The target is a haemolysin-type calcium binding-related domain-containing protein from Photorhabdus: MAKLSVINNIINETEDSIHIVQGEENDKLHTLKRNSELKVSVRIPWIGNQDEGHKAIRITISSYDNTIWLFQDYHRPANQDQIKYYEGEEFNYQNAINVPGRSKGGGDKTLYFKEEKGKTVFRFL

The starting binder is a 115-residue nanobody: QVQLVESGGGLVQAGGSLRLSCAASGFTISSYDAYWYRQAPGKEREWVAAIVLKTGNTEYADSVKGRFTISRDNAKNTVYLQMNSLKPEDTAVYYCYVWYGKRYWGQGTQVTVSA

A model of the two together, with the target as the first chain:
């Protein structure tokens, strides 16, 4: 059984605006202005195939051209529940990669945005 | 192709109201998220309001909360920004954009609020 993962804090240490839409929660919207922090309770949806992309958390970073699709993959690796993302116009389950940082499934997560070499990057603390 | 055209800007006295429109063509907006941003002279572009076009869920920057209302008419493929109780500080070029996996911006519409 995949573990429950919840983003309970989001830290934005960048000049970008960050918008987060919870696809599985009737598209509930959170927005962080530049250089801000937000306490939240965002469950990371379990997704196991391409057909479930509507459940993904959609993250828009104002300096990015593409959407970040965030989810917990309960099929890869088997029995380890890894939190992954894909950056692109459409959700892509097969090409999603691990979120940098503490991305193993389970527990409370802090999602952290920072600037590195002129680009906004993100990770779990 | 995909186009966004803002309209409804103009000159208004402080305390007045304006309604901005962002008309979309080349796609159906109801599956996307939309935003209003603004840029005052000499300042960086800042976020104003957001709407999830499928559901109508909204959020606002603190500086405009209670005065501005973002809305949609999915049948007209259009997003609106109703701006009430306008202040000189609201003077800016207002931009809409729509997020369909990729960002699309409109050309902007000027709002000038005189004291």
């Amino acid at each position: 059984m995949a573990k429950l993962s919840v983003i309970n804090n989001i830290i934005n240490e960048t000049e970008d605006s960050i918008h987060i839409v919870q696809g599985e929660e009737n598209d509930k919207l959170h927005t962080l202005k530049r250089n801000s922090e937000l306490k939240v309770s965002v469950r990371i949806p379990w997704i196991g195939n391409q057909d479930e992309g509507h459940k993904a958390i959609r993250i828009t970073i104002s300096s990015y051209d593409n959407t970040i699709w965030l989810f917990q993959d309960y099929h890869r690796p088997a029995n380890q529940d890894q939190i992954k993302y894909y950056e692109g116009e459409e959700f892509n389950y097969q090409n999603a990669i691990n979120v940098p940082g503490r991305s193993k499934g389970g527990g409370d997560k802090t999602l952290y945005f920072k600037e590195e070499k002129g680009k906004t990057v993100f990770r779990f603390l | 192709q995909v186009q966004l055209v803002e309209s409804g800007g103009g000159l208004v006295q402080a305390g007045g109201s304006l309604r901005l429109s962002c008309a979309a063509s080349g796609f159906t907006i109801s599956s996307y998220d939309a935003y209003w941003y603004r840029q005052a002279p000499g300042k960086e572009r800042e976020w104003v309001a957001a709407i999830v076009l499928k559901t109508g869920n909204t959020e606002y920057a603190d500086s405009v909360k209670g005065r501005f209302t973002i809305s949609r008419d999915n049948a007209k493929n259009t997003v609106y920004l109703q701006m009430n109780s306008l202040k000189p500080e609201d003077t800016a070029v207002y931009y809409c954009y729509v997020w369909y996996g990729k960002r699309y911006w409109g050309q902007g519409t000027q709002v000038t609020v005189s004291a």

The site is a stretch of target strands carrying His19, Val21, Asp27 to Thr31, Arg58, Thr60, Thr67 and Trp69, bordered by loops with Ser17, Ser62, Asp65 and Glu89. Numbering is sequential along each chain, without antibody conventions. Every structure and binding effect described here is computed, not measured. The starting nanobody, our initial running best, has no reliably placed position on the target.

The first step, V52Y with K54R in CDR2, is predicted to weaken binding. Neither version settles on the target, so there are no contacts to explain the effect of the larger side chains.

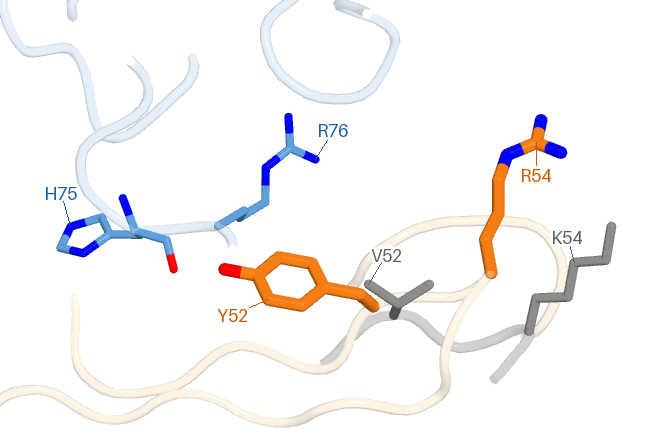
V52Y and K54R near target His75 and Arg76, with the old binder overlaid on the new pose, old side chains gray, new ones orange and target residues blue. Dashes in these pictures mark polar contacts in a single prediction; some don't hold up in repeat predictions, and the text doesn't count them.

I51V in CDR2 with R103K in CDR3 leaves predicted binding about the same. Both substitutions are conservative, and the nanobody still lacks a dependable pose.

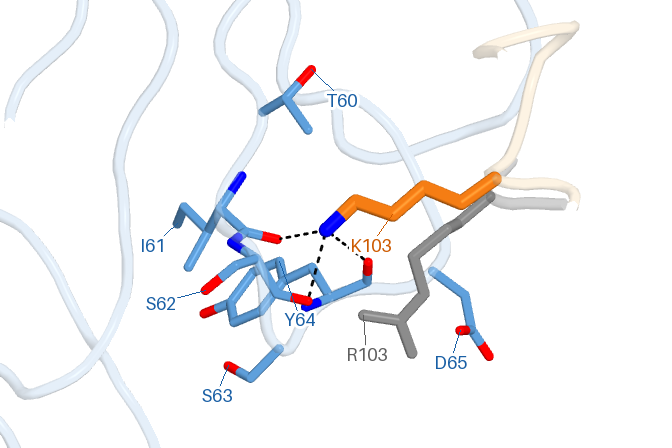
R103K beside target residues Thr60 to Asp65.

K102R with R103L, both in CDR3, comes out ahead in the prediction and becomes the running best. A defined pose appears. Binder Arg102 forms a salt bridge with target Asp65 and lies against Glu89, while Leu103 rests on Asp65 and hydrogen-bonds to it, backbone to backbone. Arginine plausibly suits these acidic loops, but the substitutions cannot be credited separately.

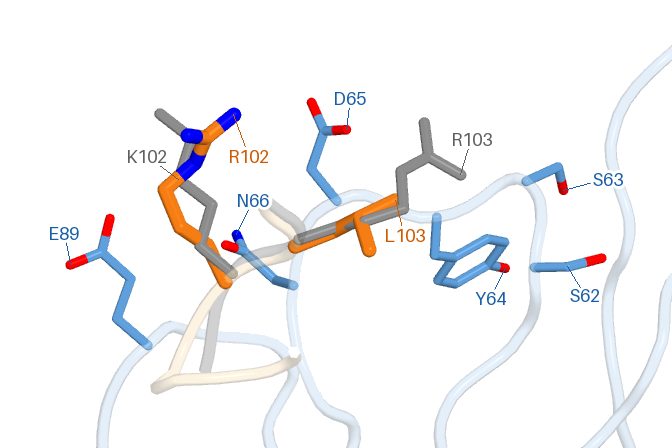
K102R and R103L with target Ser62 to Asn66 and Glu89.

G101S with R102W is expected to reduce affinity sharply, and the pose dissolves. Binder Gly101 had been hydrogen-bonding through its backbone to target Thr67, a close approach that may leave no room for a side chain. Tryptophan also removes the charge that paired with Asp65, so either substitution could be responsible.

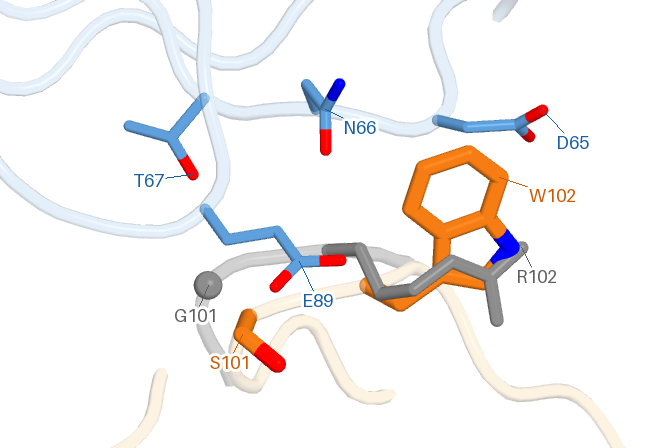
G101S and R102W with target Asp65, Thr67 and Glu89.

Pairing G101S with Y32Q in CDR1 is predicted to be very harmful, again leaving no clear pose. Binder Tyr32 only grazed target Trp69, Glu89 and Glu90, so suspicion falls more on the loss of the glycine.

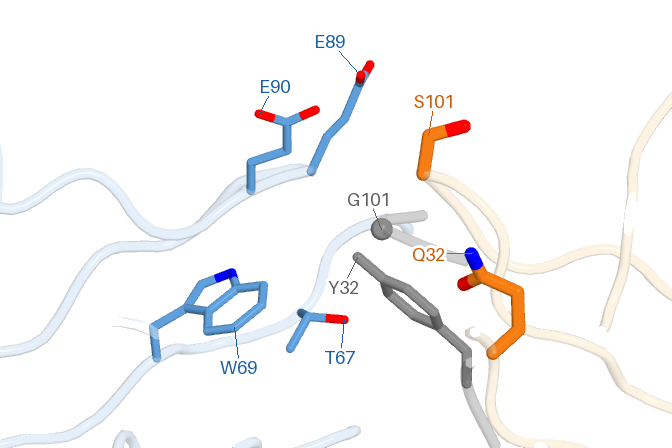
G101S and Y32Q with target Thr67, Trp69, Glu89 and Glu90.

N57S with G101R falls far behind in the prediction. In CDR2, Asn57 had hydrogen-bonded to the backbone of target Asn26 and Asp27, which serine may be too short to reach, and arginine adds bulk where Gly101 met Thr67. No reliable pose remains to tell these effects apart.

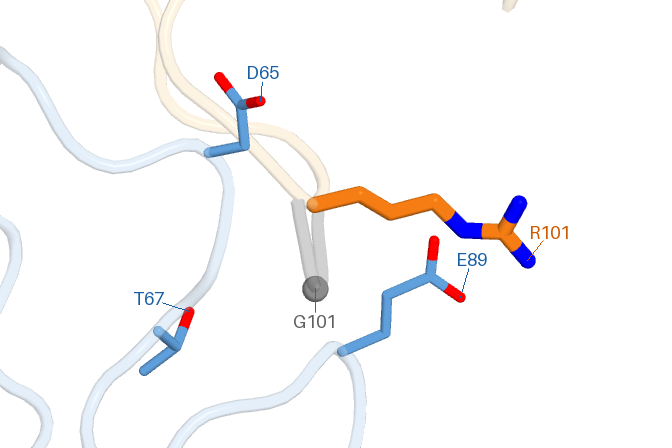
G101R with target Asp65, Thr67 and Glu89.

Together, D33E, L53V and L103A are predicted to weaken binding greatly, with loss of the pose. CDR1 Asp33 had a salt bridge with target Arg58, Leu103 lay on Asp65, and CDR2 Leu53 had no consistent target contact. The substitutions look mild, and the contacts do not single out a cause.

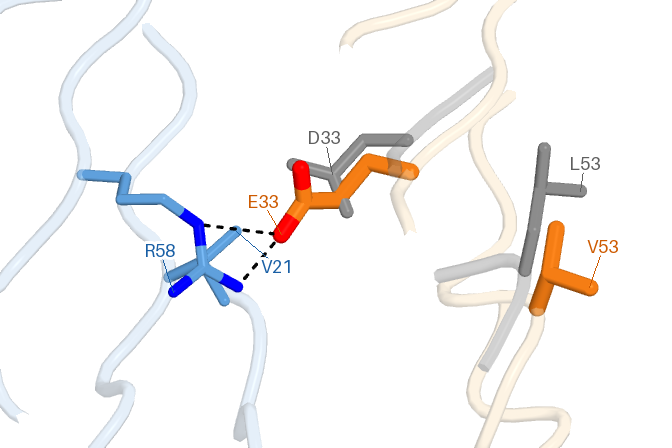
D33E and L53V with target Val21 and Arg58.

N57Q alone is expected to reduce affinity. The longer amide trades the backbone of target Asn26 and Asp27 for that of Leu29, which it also leans on, and the pose shifts. Binder Trp47 gains target Ser17 and Asp62 pairs with target Lys33, but Tyr37, Thr55 and Trp99 lose packing, and binder Asp33 ends up near the like-charged Asp27. That rearrangement probably costs more than it returns.

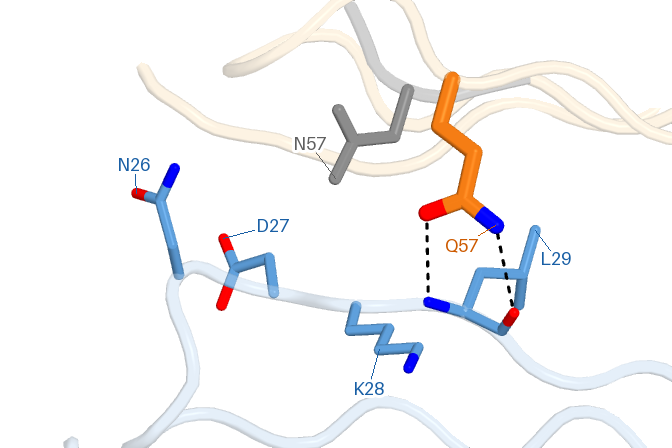
N57Q with target Asn26 to Leu29.

The prediction puts Y35N, N57D and L103I far behind, without a settled pose. The step removes the binder ring that lay on target His19, places a negative charge near Asp27, and branches the side chain next to the backbone bond with Asp65. Any of these could contribute.

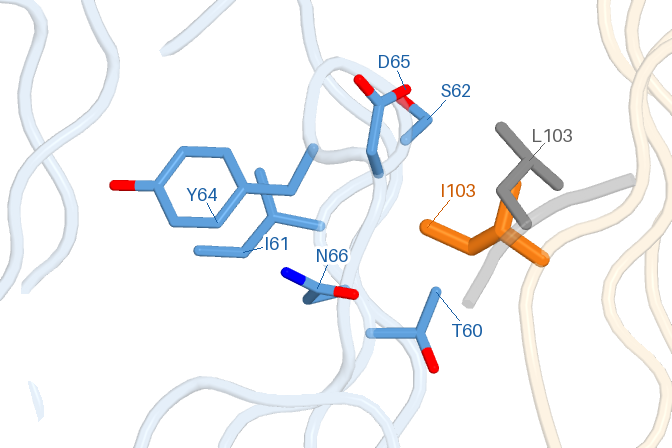
L103I with target Thr60, Ser62, Asp65 and Asn66.

D33L is predicted to be harmful. Leucine makes a hydrophobic contact with target Val21 but gives up the salt bridge with Arg58. Binder Trp99 gains contact with Thr67 and Arg102 with Asp65, while Thr55 and Asn57 let go of the target's Asn26 and Asp27 region. The new packing apparently does not repay those losses.

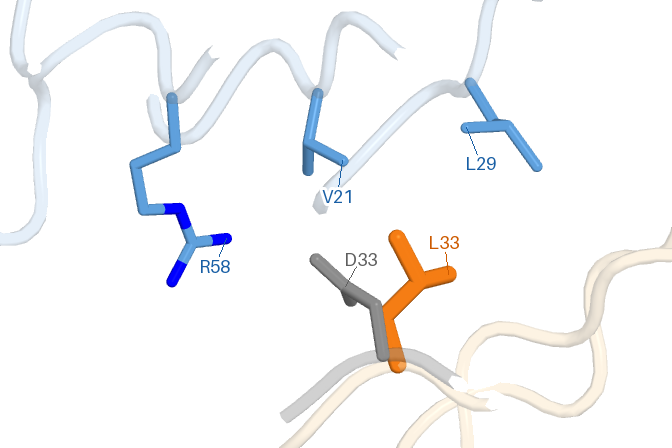
D33L with target Val21, Leu29 and Arg58.

E59L with G101T is expected to cut affinity severely, and the pose is lost. CDR2 Glu59 had run along target Leu29, His30 and Thr31, hydrogen-bonding to the backbone and side chain of Thr31, which a leucine side chain cannot do. Gly101 is replaced too, so the blame cannot be divided.

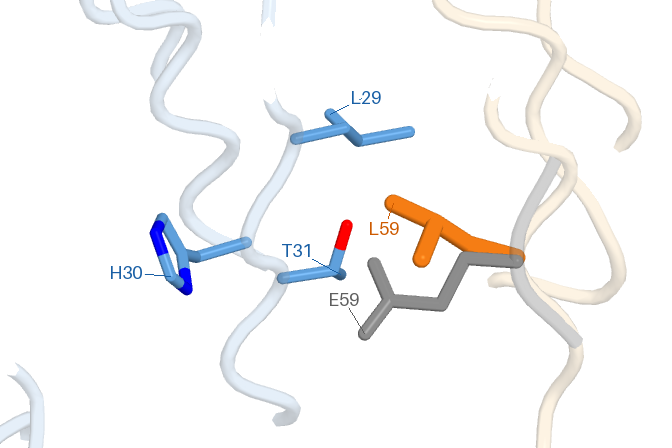
E59L with target Leu29, His30 and Thr31, the variant overlaid on the earlier pose.

D33L, V52W and T55Y together are predicted to weaken binding drastically. Binder Val52 had nestled among target Val21, Asp27 and Leu29, with Thr55 against Asp27. D33L alone kept a pose and this variant does not, which suggests that one or both aromatic rings crowd the site.

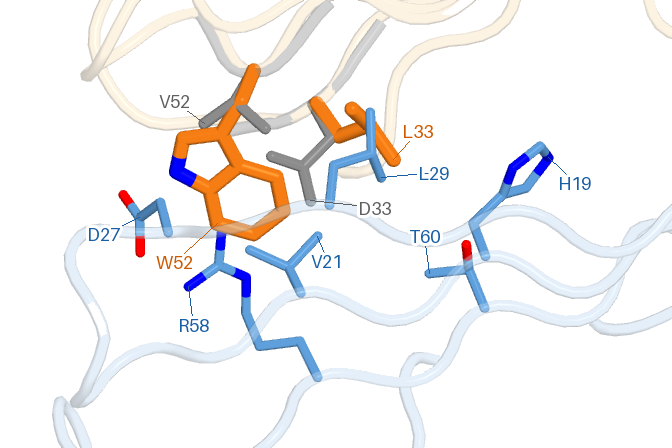
V52W and D33L with target Val21, Asp27, Leu29 and Arg58, the variant overlaid on the earlier pose.

W99S in CDR3 is predicted to strengthen binding greatly and becomes the running best. Tryptophan lay on target Thr60 and Ser62, whereas serine keeps touching Thr60 and hydrogen-bonds to it and Thr67. Binder Tyr97 now reaches Thr60, and Tyr100 settles on Arg58 and Trp69. Binder Glu44 also escapes the like-charged target Glu15, though Arg102 loses its salt bridge with Asp65. The likely reading is that the bulky ring held CDR3 off a surface better matched by a small hydroxyl.

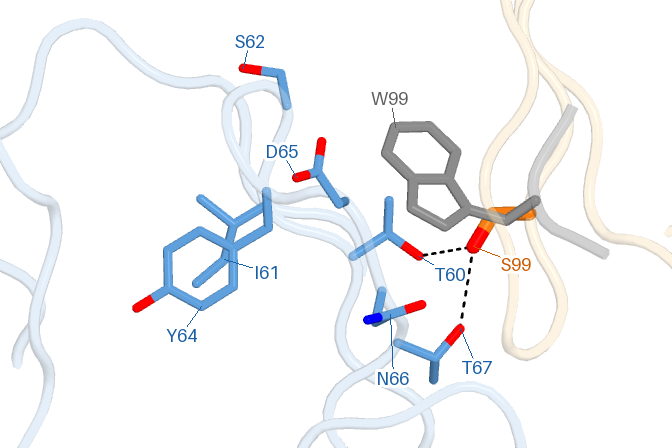
W99S with target Thr60, Ser62 and Thr67.

L103F is predicted to be harmless but no improvement, and is not kept. The ring still rests on target Asp65, without leucine's backbone bond or its contact with Asn66, and binder Ser99 no longer packs against Thr60. The position seems tolerant of extra bulk.

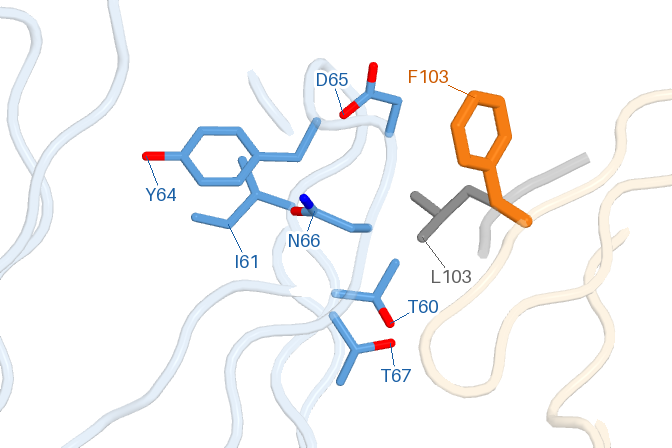
L103F with target Tyr64 to Thr67.

D33E, N57Q and L103A come out ahead in the prediction, and all are carried into the running best. Binder Glu33 keeps the salt bridge with target Arg58 and reaches Val21, though it sits near the like-charged Asp27. Gln57 hydrogen-bonds to the Asp27 backbone, and Ala103 retains the backbone bond to Asp65 without leucine's packing. Binder Val52, Thr55 and Ser99 each shed some packing, so the contacts do not readily explain the gain. All these substitutions appeared in losing variants while Trp99 was present, which suggests that their value depends on context.

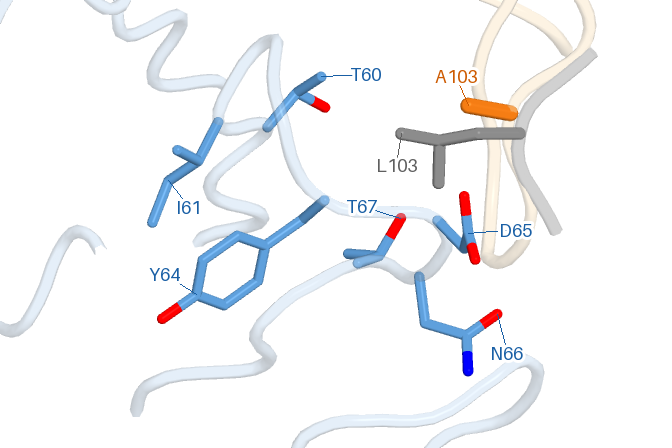
L103A with target Tyr64 to Thr67.

E33T makes little difference to predicted binding, and Glu33 stays. Threonine only brushes target Val21 and Leu29, giving up both the attraction to Arg58 and the repulsion from Asp27, which may roughly cancel. Elsewhere, gains such as binder Lys54 touching Asp27 accompany lost hydrogen bonds from Gln57 and Ser99.

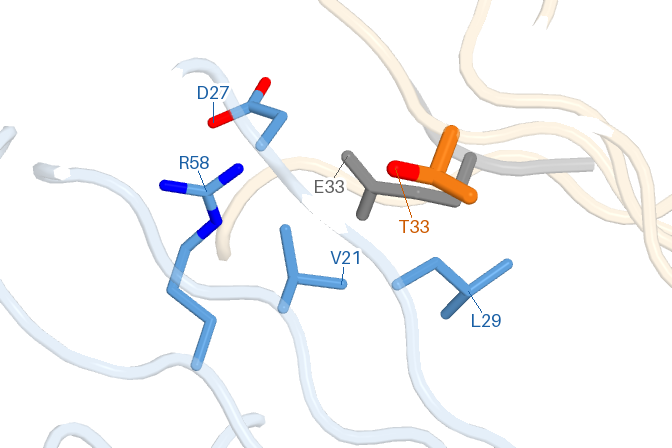
E33T with target Val21, Asp27, Leu29 and Arg58.

V52K is expected to reduce affinity steeply, and no dependable pose survives. Binder Val52 sat against target Asp27 and Leu29. Although lysine might seem a natural partner for the aspartate, this spot probably cannot accommodate a long, charged side chain.

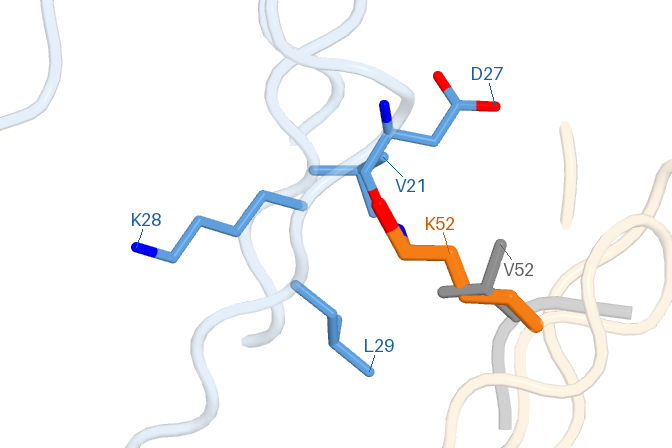
V52K with target Val21, Asp27, Lys28 and Leu29.

The best design overall carries D33E, N57Q, W99S, K102R and R103A. It has a confidently modelled interface and is predicted to bind far better than the start: QVQLVESGGGLVQAGGSLRLSCAASGFTISSYEAYWYRQAPGKEREWVAAIVLKTGQTEYADSVKGRFTISRDNAKNTVYLQMNSLKPEDTAVYYCYVSYGRAYWGQGTQVTVSA

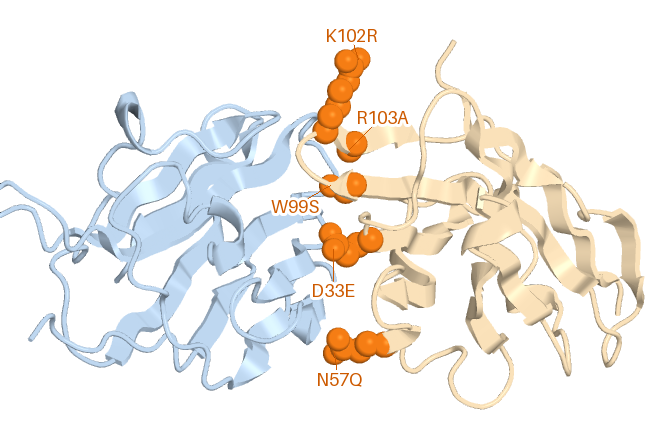
The whole final complex, with the target pale blue, the binder pale orange and side chains that differ from the start as orange spheres.

The predictions favor a CDR3 that lies close against the target. The clearest evidence is for a small hydroxyl at binder position 99, facing target Thr60, flanked by Tyr97 on Thr60 and Tyr100 on Arg58 and Trp69. Glycine is favored at 101, bonding to Thr67: every replacement lost the pose, though none was tested alone. Arg102 supplies a positive charge for the acidic loops, finally pairing with Glu89. Position 103 can bond to Asp65 through its backbone and needs no large side chain.

In CDR2, the predictions favor a compact hydrophobic Val52 against target Leu29, an amide at 57 for the Asp27 backbone, and Glu59 hydrogen-bonding to Thr31. An acid at binder position 33 pairs with Arg58, although threonine does about as well in the final setting. Binder Tyr35, Tyr37 and Trp47 gather around target His19, with the last two untested by substitution. The things to avoid, as modelled, are tryptophan at 99, any side chain at 101, long or bulky residues at 52, and leucine in place of the acid at 33.